The target was a BrnT family toxin from Gammaproteobacteria.

Target sequence: MNYEWDEKKRAANLEKHGLDFLSAIEVLESAELLVVRDNRKDYGEERLIAYGCLNNRVYVVVYVQRRPKVVRLISFRKANRREVMFYETALSRGT

Starting antibody Fv, with its heavy (H:) and light (L:) chains each numbered sequentially: VH: EVKLEESGGGLVQPGGSMKLSCAASGFTFSDESMDWVRQSPEKGLEWVAEINSKTRGYAIHYAESVKGRFTVSRDDSKSSVYLQMNSLRAEDTGIYYCSGPDEEYWGQGTLVTVSA VL: QVVLTQSPGIMSASPGEKVTITCSASSSVPLMYWFQQKPGTSPKLWIYSTSKLASGVPARFRGSGSGTSYSLTISRMEAEDAATYYCQQESFRPATFGGGTKLEIK

Predicted complex (target, then binder):
Amino acid sequence: MNYEWDEKKRAANLEKHGLDFLSAIEVLESAELLVVRDNRKDYGEERLIAYGCLNNRVYVVVYVQRRPKVVRLISFRKANRREVMFYETALSRGT
Amino acid sequence: EVKLEESGGGLVQPGGSMKLSCAASGFTFSDESMDWVRQSPEKGLEWVAEINSKTRGYAIHYAESVKGRFTVSRDDSKSSVYLQMNSLRAEDTGIYYCSGPDEEYWGQGTLVTVSA
Amino acid sequence: QVVLTQSPGIMSASPGEKVTITCSASSSVPLMYWFQQKPGTSPKLWIYSTSKLASGVPARFRGSGSGTSYSLTISRMEAEDAATYYCQQESFRPATFGGGTKLEIK
Repeated sequence: MNYEWDEKKRAANLEKHGLDFLSAIEVLESAELLVVRDNRKDYGEERLIAYGCLNNRVYVVVYVQRRPKVVRLISFRKANRREVMFYETALSRGT
Repeated sequence: EVKLEESGGGLVQPGGSMKLSCAASGFTFSDESMDWVRQSPEKGLEWVAEINSKTRGYAIHYAESVKGRFTVSRDDSKSSVYLQMNSLRAEDTGIYYCSGPDEEYWGQGTLVTVSA
Repeated sequence: QVVLTQSPGIMSASPGEKVTITCSASSSVPLMYWFQQKPGTSPKLWIYSTSKLASGVPARFRGSGSGTSYSLTISRMEAEDAATYYCQQESFRPATFGGGTKLEIK
């Protein structure tokens, strides 16, 4: 799987959240991943929201599947309290 | 024009070893991840291994069924990917494809038969 | 791992008939991929990211679905569409394929 991003977005994400997009790859390749479609607003591309756990902390990655083997990273941050509850609830029900 | 060509298949006894090769052309090989996928009548299509590009640090992943027995490698200077298969079993019998870029291009496959 | 179950395993359709092939996942996946394979050839990417047609795929093909239920539809069967179709997911490691649906022309 190849990963790409806009460098300005990577730098802004690192400044705002203290998280590098390189670490988002580790989340996306983790064993306990929850992925949903972002159906709120998209112009021309499907956005996906991934929730994954690293070091006992839940993270959120927004990305686009640009090509079959190419993922474009949009944002990477820590999950908020509501998102952690969503993630934990979804995993316990999906077994 | 993208081309992938597998070679090295044949008949081998259980416990034997075999090395497959895939020669690639028509794209910047060092920029692409490459996969091995196999096909058999019993198990259908089964992903075997992935070797990532130089920018991904050549990260490697294996299917659990082959981990510890198979080794994937690549030589960017020869635009080639390899699959070293050791401790072969009857269930490893199948047609082996190399795949990439973007799963859009598959080679013709090379047949591996593991039989006593 | 995610198990993909295709239905039906084998089917026939007359020219001009609408064809629907289904793919059921053992757990929710965000995207589905489809491959076409004709005898003596390798699989070809046919539909990617659920609904996007690969290059050269006729417009009569459509992909749809979400969650655990996905489908490939041919609006009007043509003789050249006779092949085996495989669904695939690669959102969750390991990537997995369905068992295939063999589509024959009547």

All structures and binding outcomes described here are computational predictions, not experimental measurements.

The first round made the mutation L:L31N in CDR-L1, where the leucine rested against the target's Leu48 and Gln65. By the model, this variant was less likely to bind than the starting design, which was retained. It could not be placed reliably on the target. A polar amide was probably a poor substitute for a hydrocarbon side chain beside Leu48.

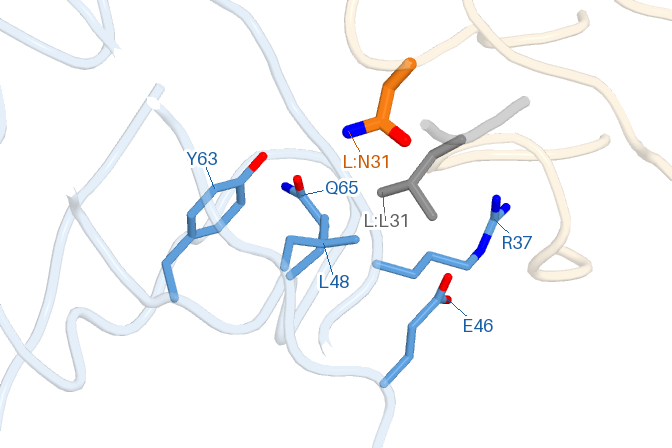
L:L31N near target Leu48 and Gln65, with the old side chain in gray, the new one in orange and target residues in blue. These views use one predicted model apiece and draw its polar contacts as dashes; only those that persist from model to model count as bonds in the text.

The second round tried H:E50D, shortening a CDR-H2 glutamate that hydrogen-bonded to the backbone of target Met1. The predicted chance of binding fell, and the mutation was dropped. No dependable pose emerged. Aspartate keeps the charge but is a methylene shorter, so it may have been unable to reach the target's N-terminus.

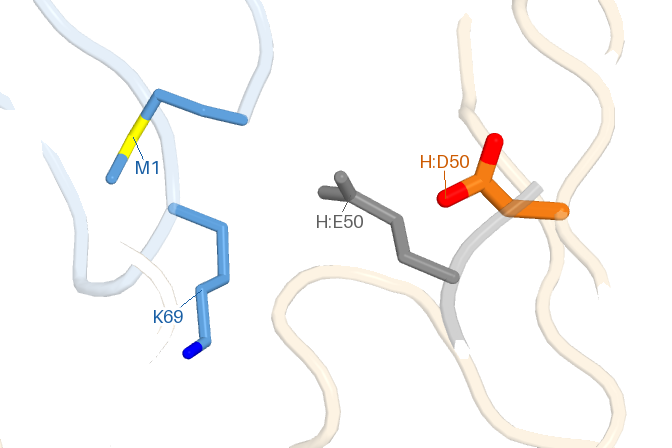
H:E50D with target Met1 and Lys69.

Next came L:R93T in CDR-L3, replacing an arginine that formed a salt bridge with target Glu29. The model judged the variant more likely to bind, and it became the best design so far. The threonine made no stable contact at this stage, so the contacts did not explain the gain. Possibly the salt bridge was worth less than the cost of immobilizing a long, flexible side chain.

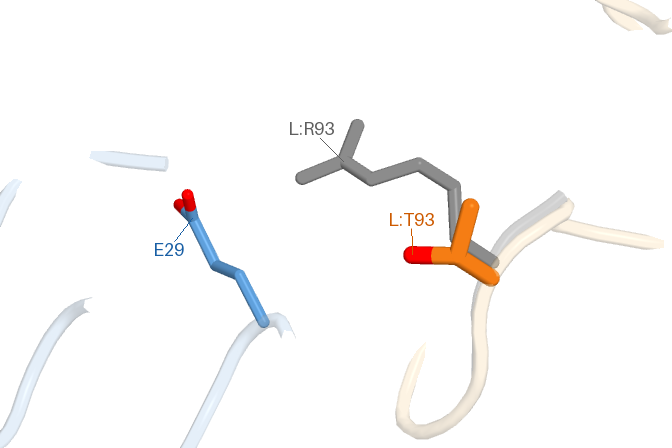
L:R93T with target Glu29.

The fourth round introduced L:S49Y at a CDR-L2 serine that only grazed target Gln65. The modelled likelihood of binding was about the same, and the serine stayed. The tyrosine lay against target Glu46, Gln65, Arg67 and Pro68 and hydrogen-bonded to the backbone from Gln65 to Arg67. Other contacts appeared, but H:Glu103 lost its packing on target Lys69, L:Tyr48 left Pro68 and L:Gly65 lost its hydrogen bond to Arg37. The gains and losses apparently cancelled.

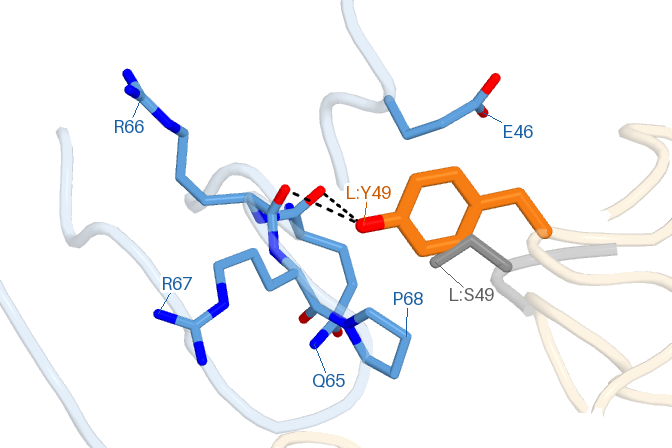
L:S49Y with target Glu46, Gln65, Arg66, Arg67 and Pro68.

In the fifth round, L:Y33F removed the hydroxyl from a CDR-L1 tyrosine that packed against target Pro68. The variant was far less likely to bind, according to the model, and was discarded. Its position on the target was uncertain. Since phenylalanine preserves the ring, packing alone did not account for the loss. The hydroxyl may have served a polar role at the interface or within the antibody.

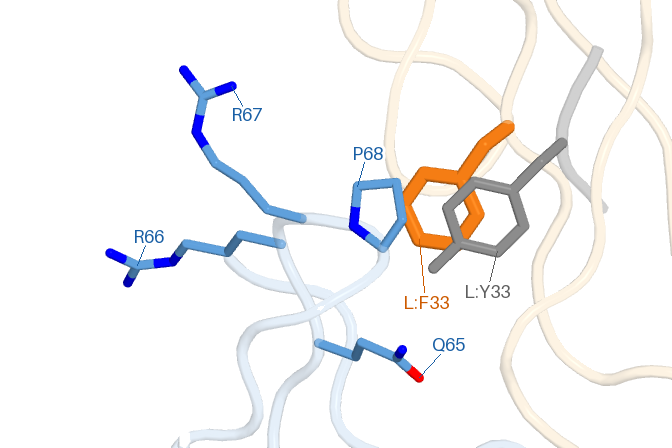
L:Y33F with target Gln65, Arg66, Arg67 and Pro68.

L:F92G then deleted a CDR-L3 side chain that sat on target Leu33 and Val35. Binding became much less likely in the model, so the phenylalanine was kept. The variant had no well-defined pose. Glycine presumably left this hydrophobic patch uncovered and may also have loosened the loop.

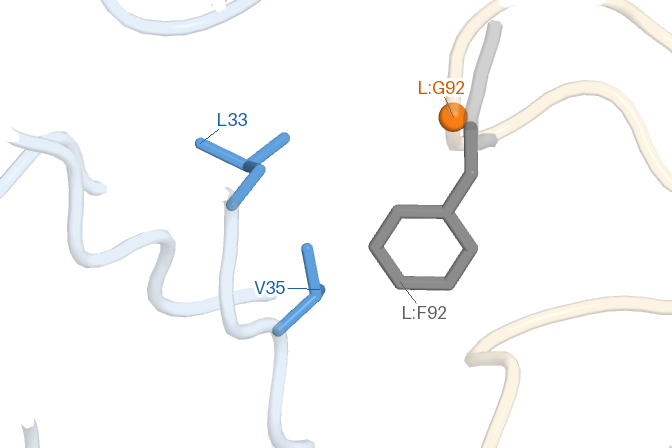
L:F92G, laid onto the earlier design's pose, with target Leu33 and Val35.

The seventh round applied H:E103Y to a CDR-H3 glutamate that lay against target Lys69 without forming a salt bridge. This design was predicted to be more likely to bind and took over as the best design so far. The tyrosine also packed on Lys69. An aromatic ring plausibly offered a better surface for the lysine's long aliphatic stem.

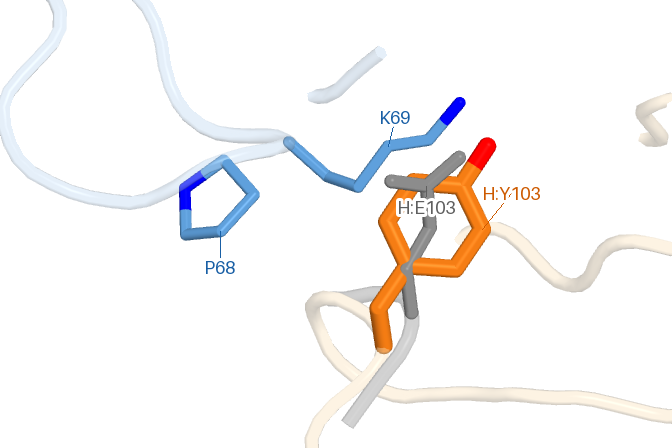
H:E103Y with target Pro68 and Lys69.

H:D35A, in the eighth round, replaced a CDR-H1 aspartate that was salt-bridged to the same lysine. The computed likelihood of binding dropped sharply, and the mutation was not kept. The model could not settle on a pose. Alanine cannot pair with a charged amine, which suggested that Lys69 depended on this carboxylate.

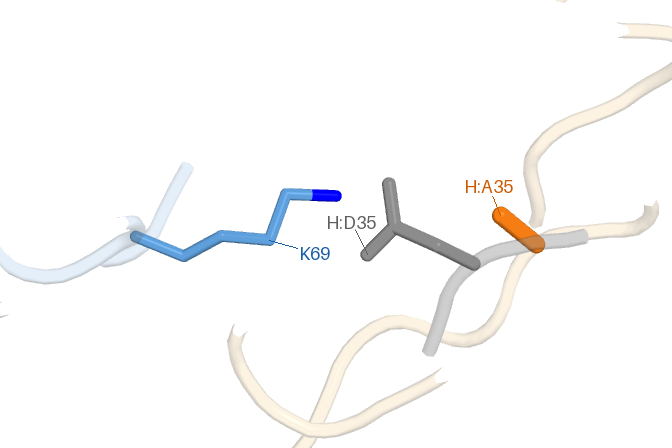
H:D35A with target Lys69.

The ninth round made L:E90L in CDR-L3, where the glutamate both packed against target Lys69 and formed a salt bridge with it. By the model, the variant was more likely to bind, and it was carried forward. The leucine packed on target Pro68 instead. With H:Asp35 still available to the lysine, this acid may have been redundant and costly to bury, whereas leucine suited the nonpolar proline ring.

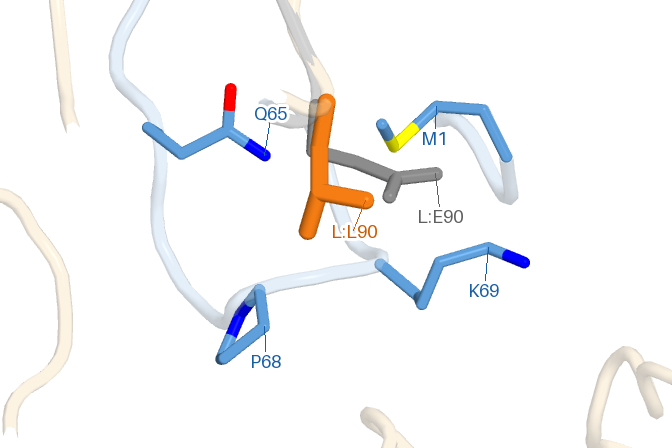
L:E90L with target Met1, Gln65, Pro68 and Lys69.

At the adjacent position, L:S91T added a methyl group to a serine that scarcely reached target Leu33. The model rated binding more likely, making this the best design so far. The threonine packed on target Val35, H:Asn52 gained packing on Met1, and both L:Thr50 and the L:Pro30 backbone gained hydrogen bonds to Arg37. The benefit may have come from a small resettling of the interface as much as from the methyl itself.

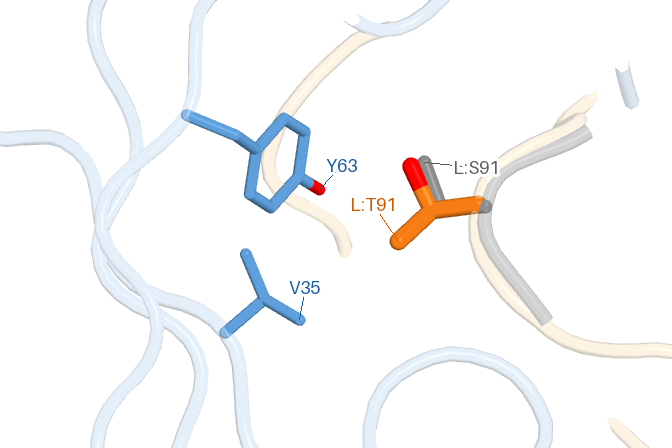
L:S91T with target Val35 and Tyr63.

The eleventh round reversed a charge in CDR-H3 with H:E104K, at a residue that had no lasting contact with the target. The predicted chance of binding was essentially unchanged, and the glutamate remained. The lysine made no lasting contact either, so charge here appeared to matter little.

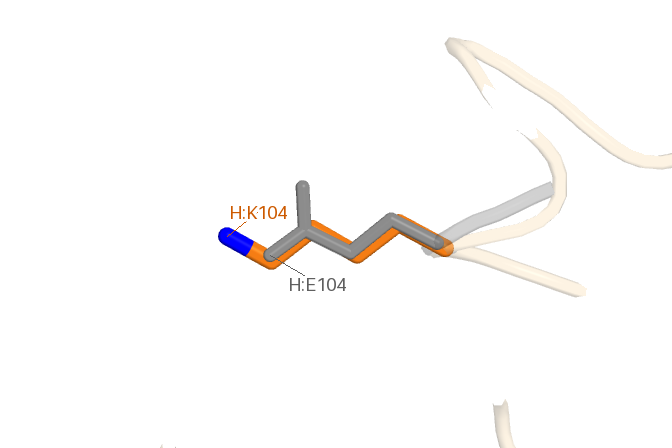
H:E104K, with no target residue close enough to be drawn.

The twelfth round tested H:E50D in the current background, where the glutamate formed a salt bridge with target Lys69 as well as its hydrogen bond to the Met1 backbone. The variant was less likely to bind, by the model, and was set aside. The aspartate only brushed Lys69. Nearby, H:Ser33 lost its hydrogen bond to Lys69, H:Ser53 its hydrogen bond to target Asn2, and H:Asn52 its packing on Met1. Together with the second round, this suggested that the position needed glutamate's reach.

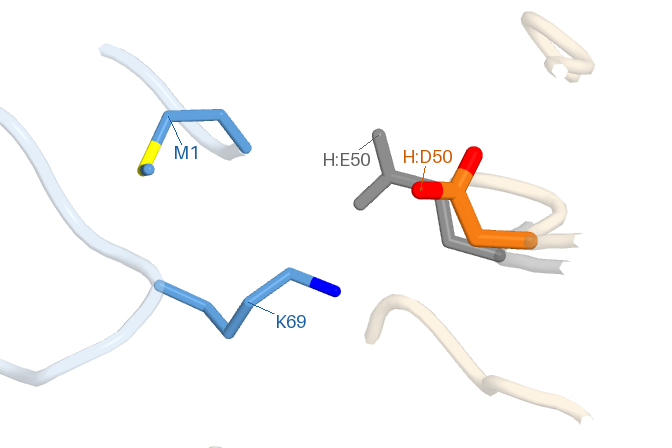
H:E50D in this later background, with target Met1 and Lys69.

L:P94S followed, at a CDR-L3 proline with no consistent target contact. The modelled likelihood of binding rose, and the variant became the best design so far. The serine was likewise out of steady contact, but L:Phe92 gained packing on target Tyr3. H:Ser33 now hydrogen-bonded to target Asn2 and packed on Lys69 rather than hydrogen-bonding to it, while the hydrogen bonds from L:Pro30 and L:Thr50 to Arg37 disappeared. Releasing the proline's backbone constraint may have let the loop seat its phenylalanine better.

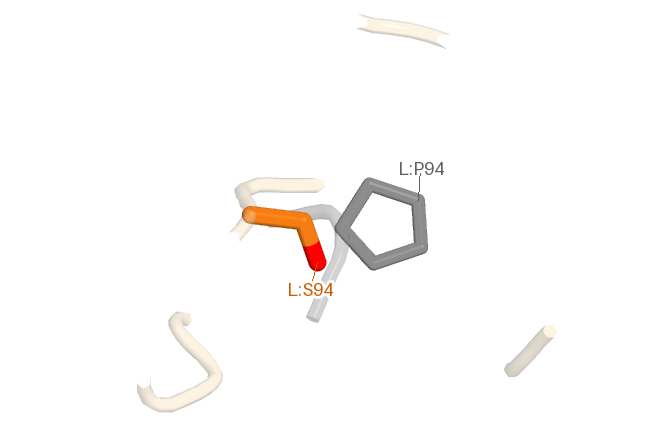
L:P94S, with no target residue close enough to be drawn.

The fourteenth round made the reversion L:T91S, at a threonine that by then only skimmed target Met1. The model found the variant about as likely to bind, and the threonine was retained. Serine made the same marginal contact. The threonine's earlier advantage therefore seemed to depend on its surroundings, perhaps on the loop's shape before L:P94S.

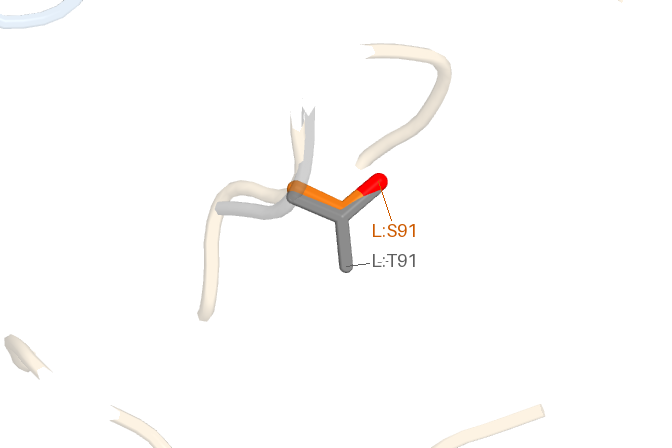
L:T91S, with no target residue close enough to be drawn.

In the fifteenth round, L:F92E replaced a ring that now nestled among target Tyr3, Leu28, Leu33, Tyr63 and Val71. Binding was far less likely in the model's estimate, and the mutation was rejected. The pose shifted, leaving the glutamate against target Tyr3 and Ile25 with a backbone hydrogen bond to Glu29. New contacts formed, including a salt bridge from H:Arg56 to target Glu4, but H:Glu50 and H:Asn52 lost their hydrogen bonds to the Met1 backbone. As with glycine, the probable cause was the loss of a large nonpolar group from a hydrophobic site.

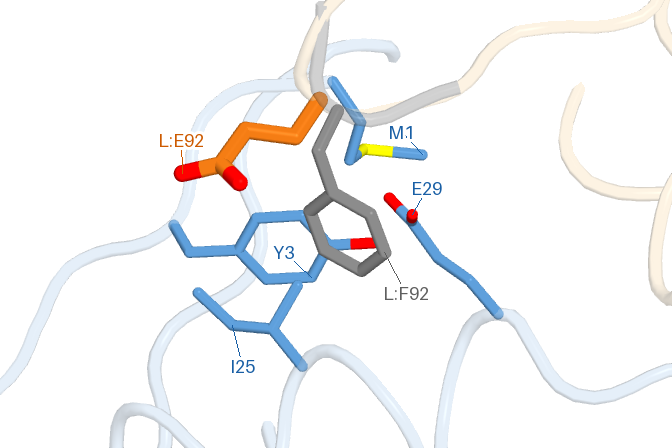
L:F92E, with the old binder laid onto the new pose, near target Met1, Tyr3, Ile25 and Glu29.

The sixteenth round tried L:L31I, at the leucine that still contacted target Leu48 and Gln65. The predicted likelihood of binding stayed much the same, and leucine was kept. Isoleucine packed on the same residues. Set beside the asparagine result, this implied that nonpolar character mattered more here than exact branching.

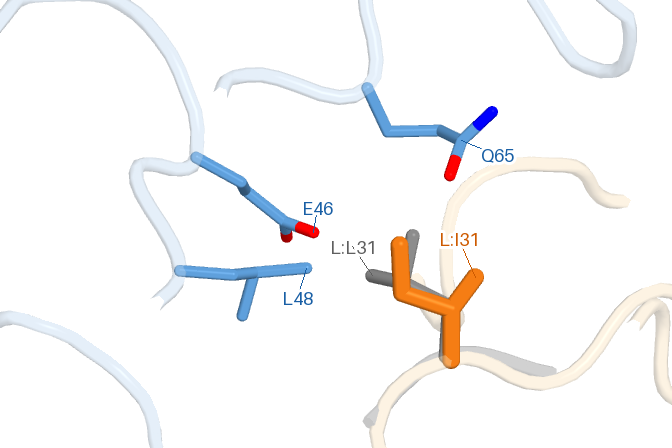
L:L31I with target Glu46, Leu48 and Gln65.

The best design overall combined H:E103Y with L:E90L, L:S91T, L:R93T and L:P94S. By the model, it was far more likely to bind than the starting design, and its interface was predicted with confidence.

Final sequence: VH: EVKLEESGGGLVQPGGSMKLSCAASGFTFSDESMDWVRQSPEKGLEWVAEINSKTRGYAIHYAESVKGRFTVSRDDSKSSVYLQMNSLRAEDTGIYYCSGPDYEYWGQGTLVTVSA VL: QVVLTQSPGIMSASPGEKVTITCSASSSVPLMYWFQQKPGTSPKLWIYSTSKLASGVPARFRGSGSGTSYSLTISRMEAEDAATYYCQQLTFTSATFGGGTKLEIK

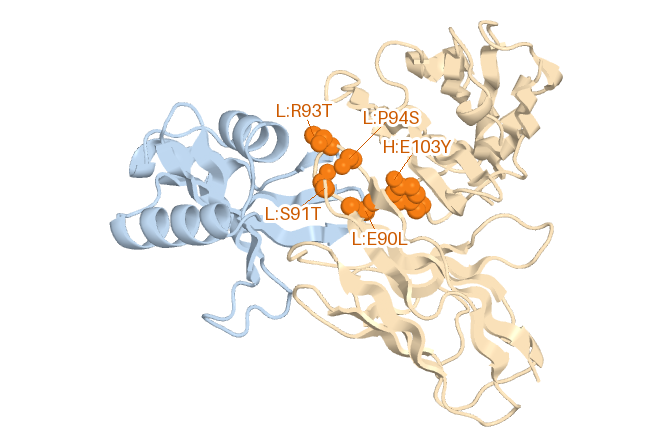
The whole final complex, with the target in pale blue, the binder in pale orange and the side chains that differ from the start as orange spheres.

The predictions favored a binder that met the target's Lys69 and N-terminus with well-placed polar groups. H:Asp35 and the full-length H:Glu50 supplied the carboxylates for the lysine, while H:Tyr103 lay against it. H:Glu50 also held the Met1 backbone, alongside H:Asn52 and H:Arg56. H:Glu32 and H:Asp102 paired with target Arg67, although, like H:Asn52 and H:Arg56, they were never varied.

On the light chain, the predictions favored nonpolar packing: a large hydrophobic ring at L:92 for the site around target Tyr3, Leu28, Leu33, Tyr63 and Val71, leucine or isoleucine at L:31 for Leu48, and L:Leu90 with L:Tyr33, hydroxyl intact, for Pro68. Threonine at L:93, which finally rested on target Glu29, and serine at L:94 were preferred to arginine and proline. The changes to avoid were removing the acid at H:35, shortening it at H:50, stripping the L:Tyr33 hydroxyl, and putting polar, charged or absent side chains on the hydrophobic patches. Neither a salt bridge nor a larger set of contacts was in itself enough to improve predicted binding.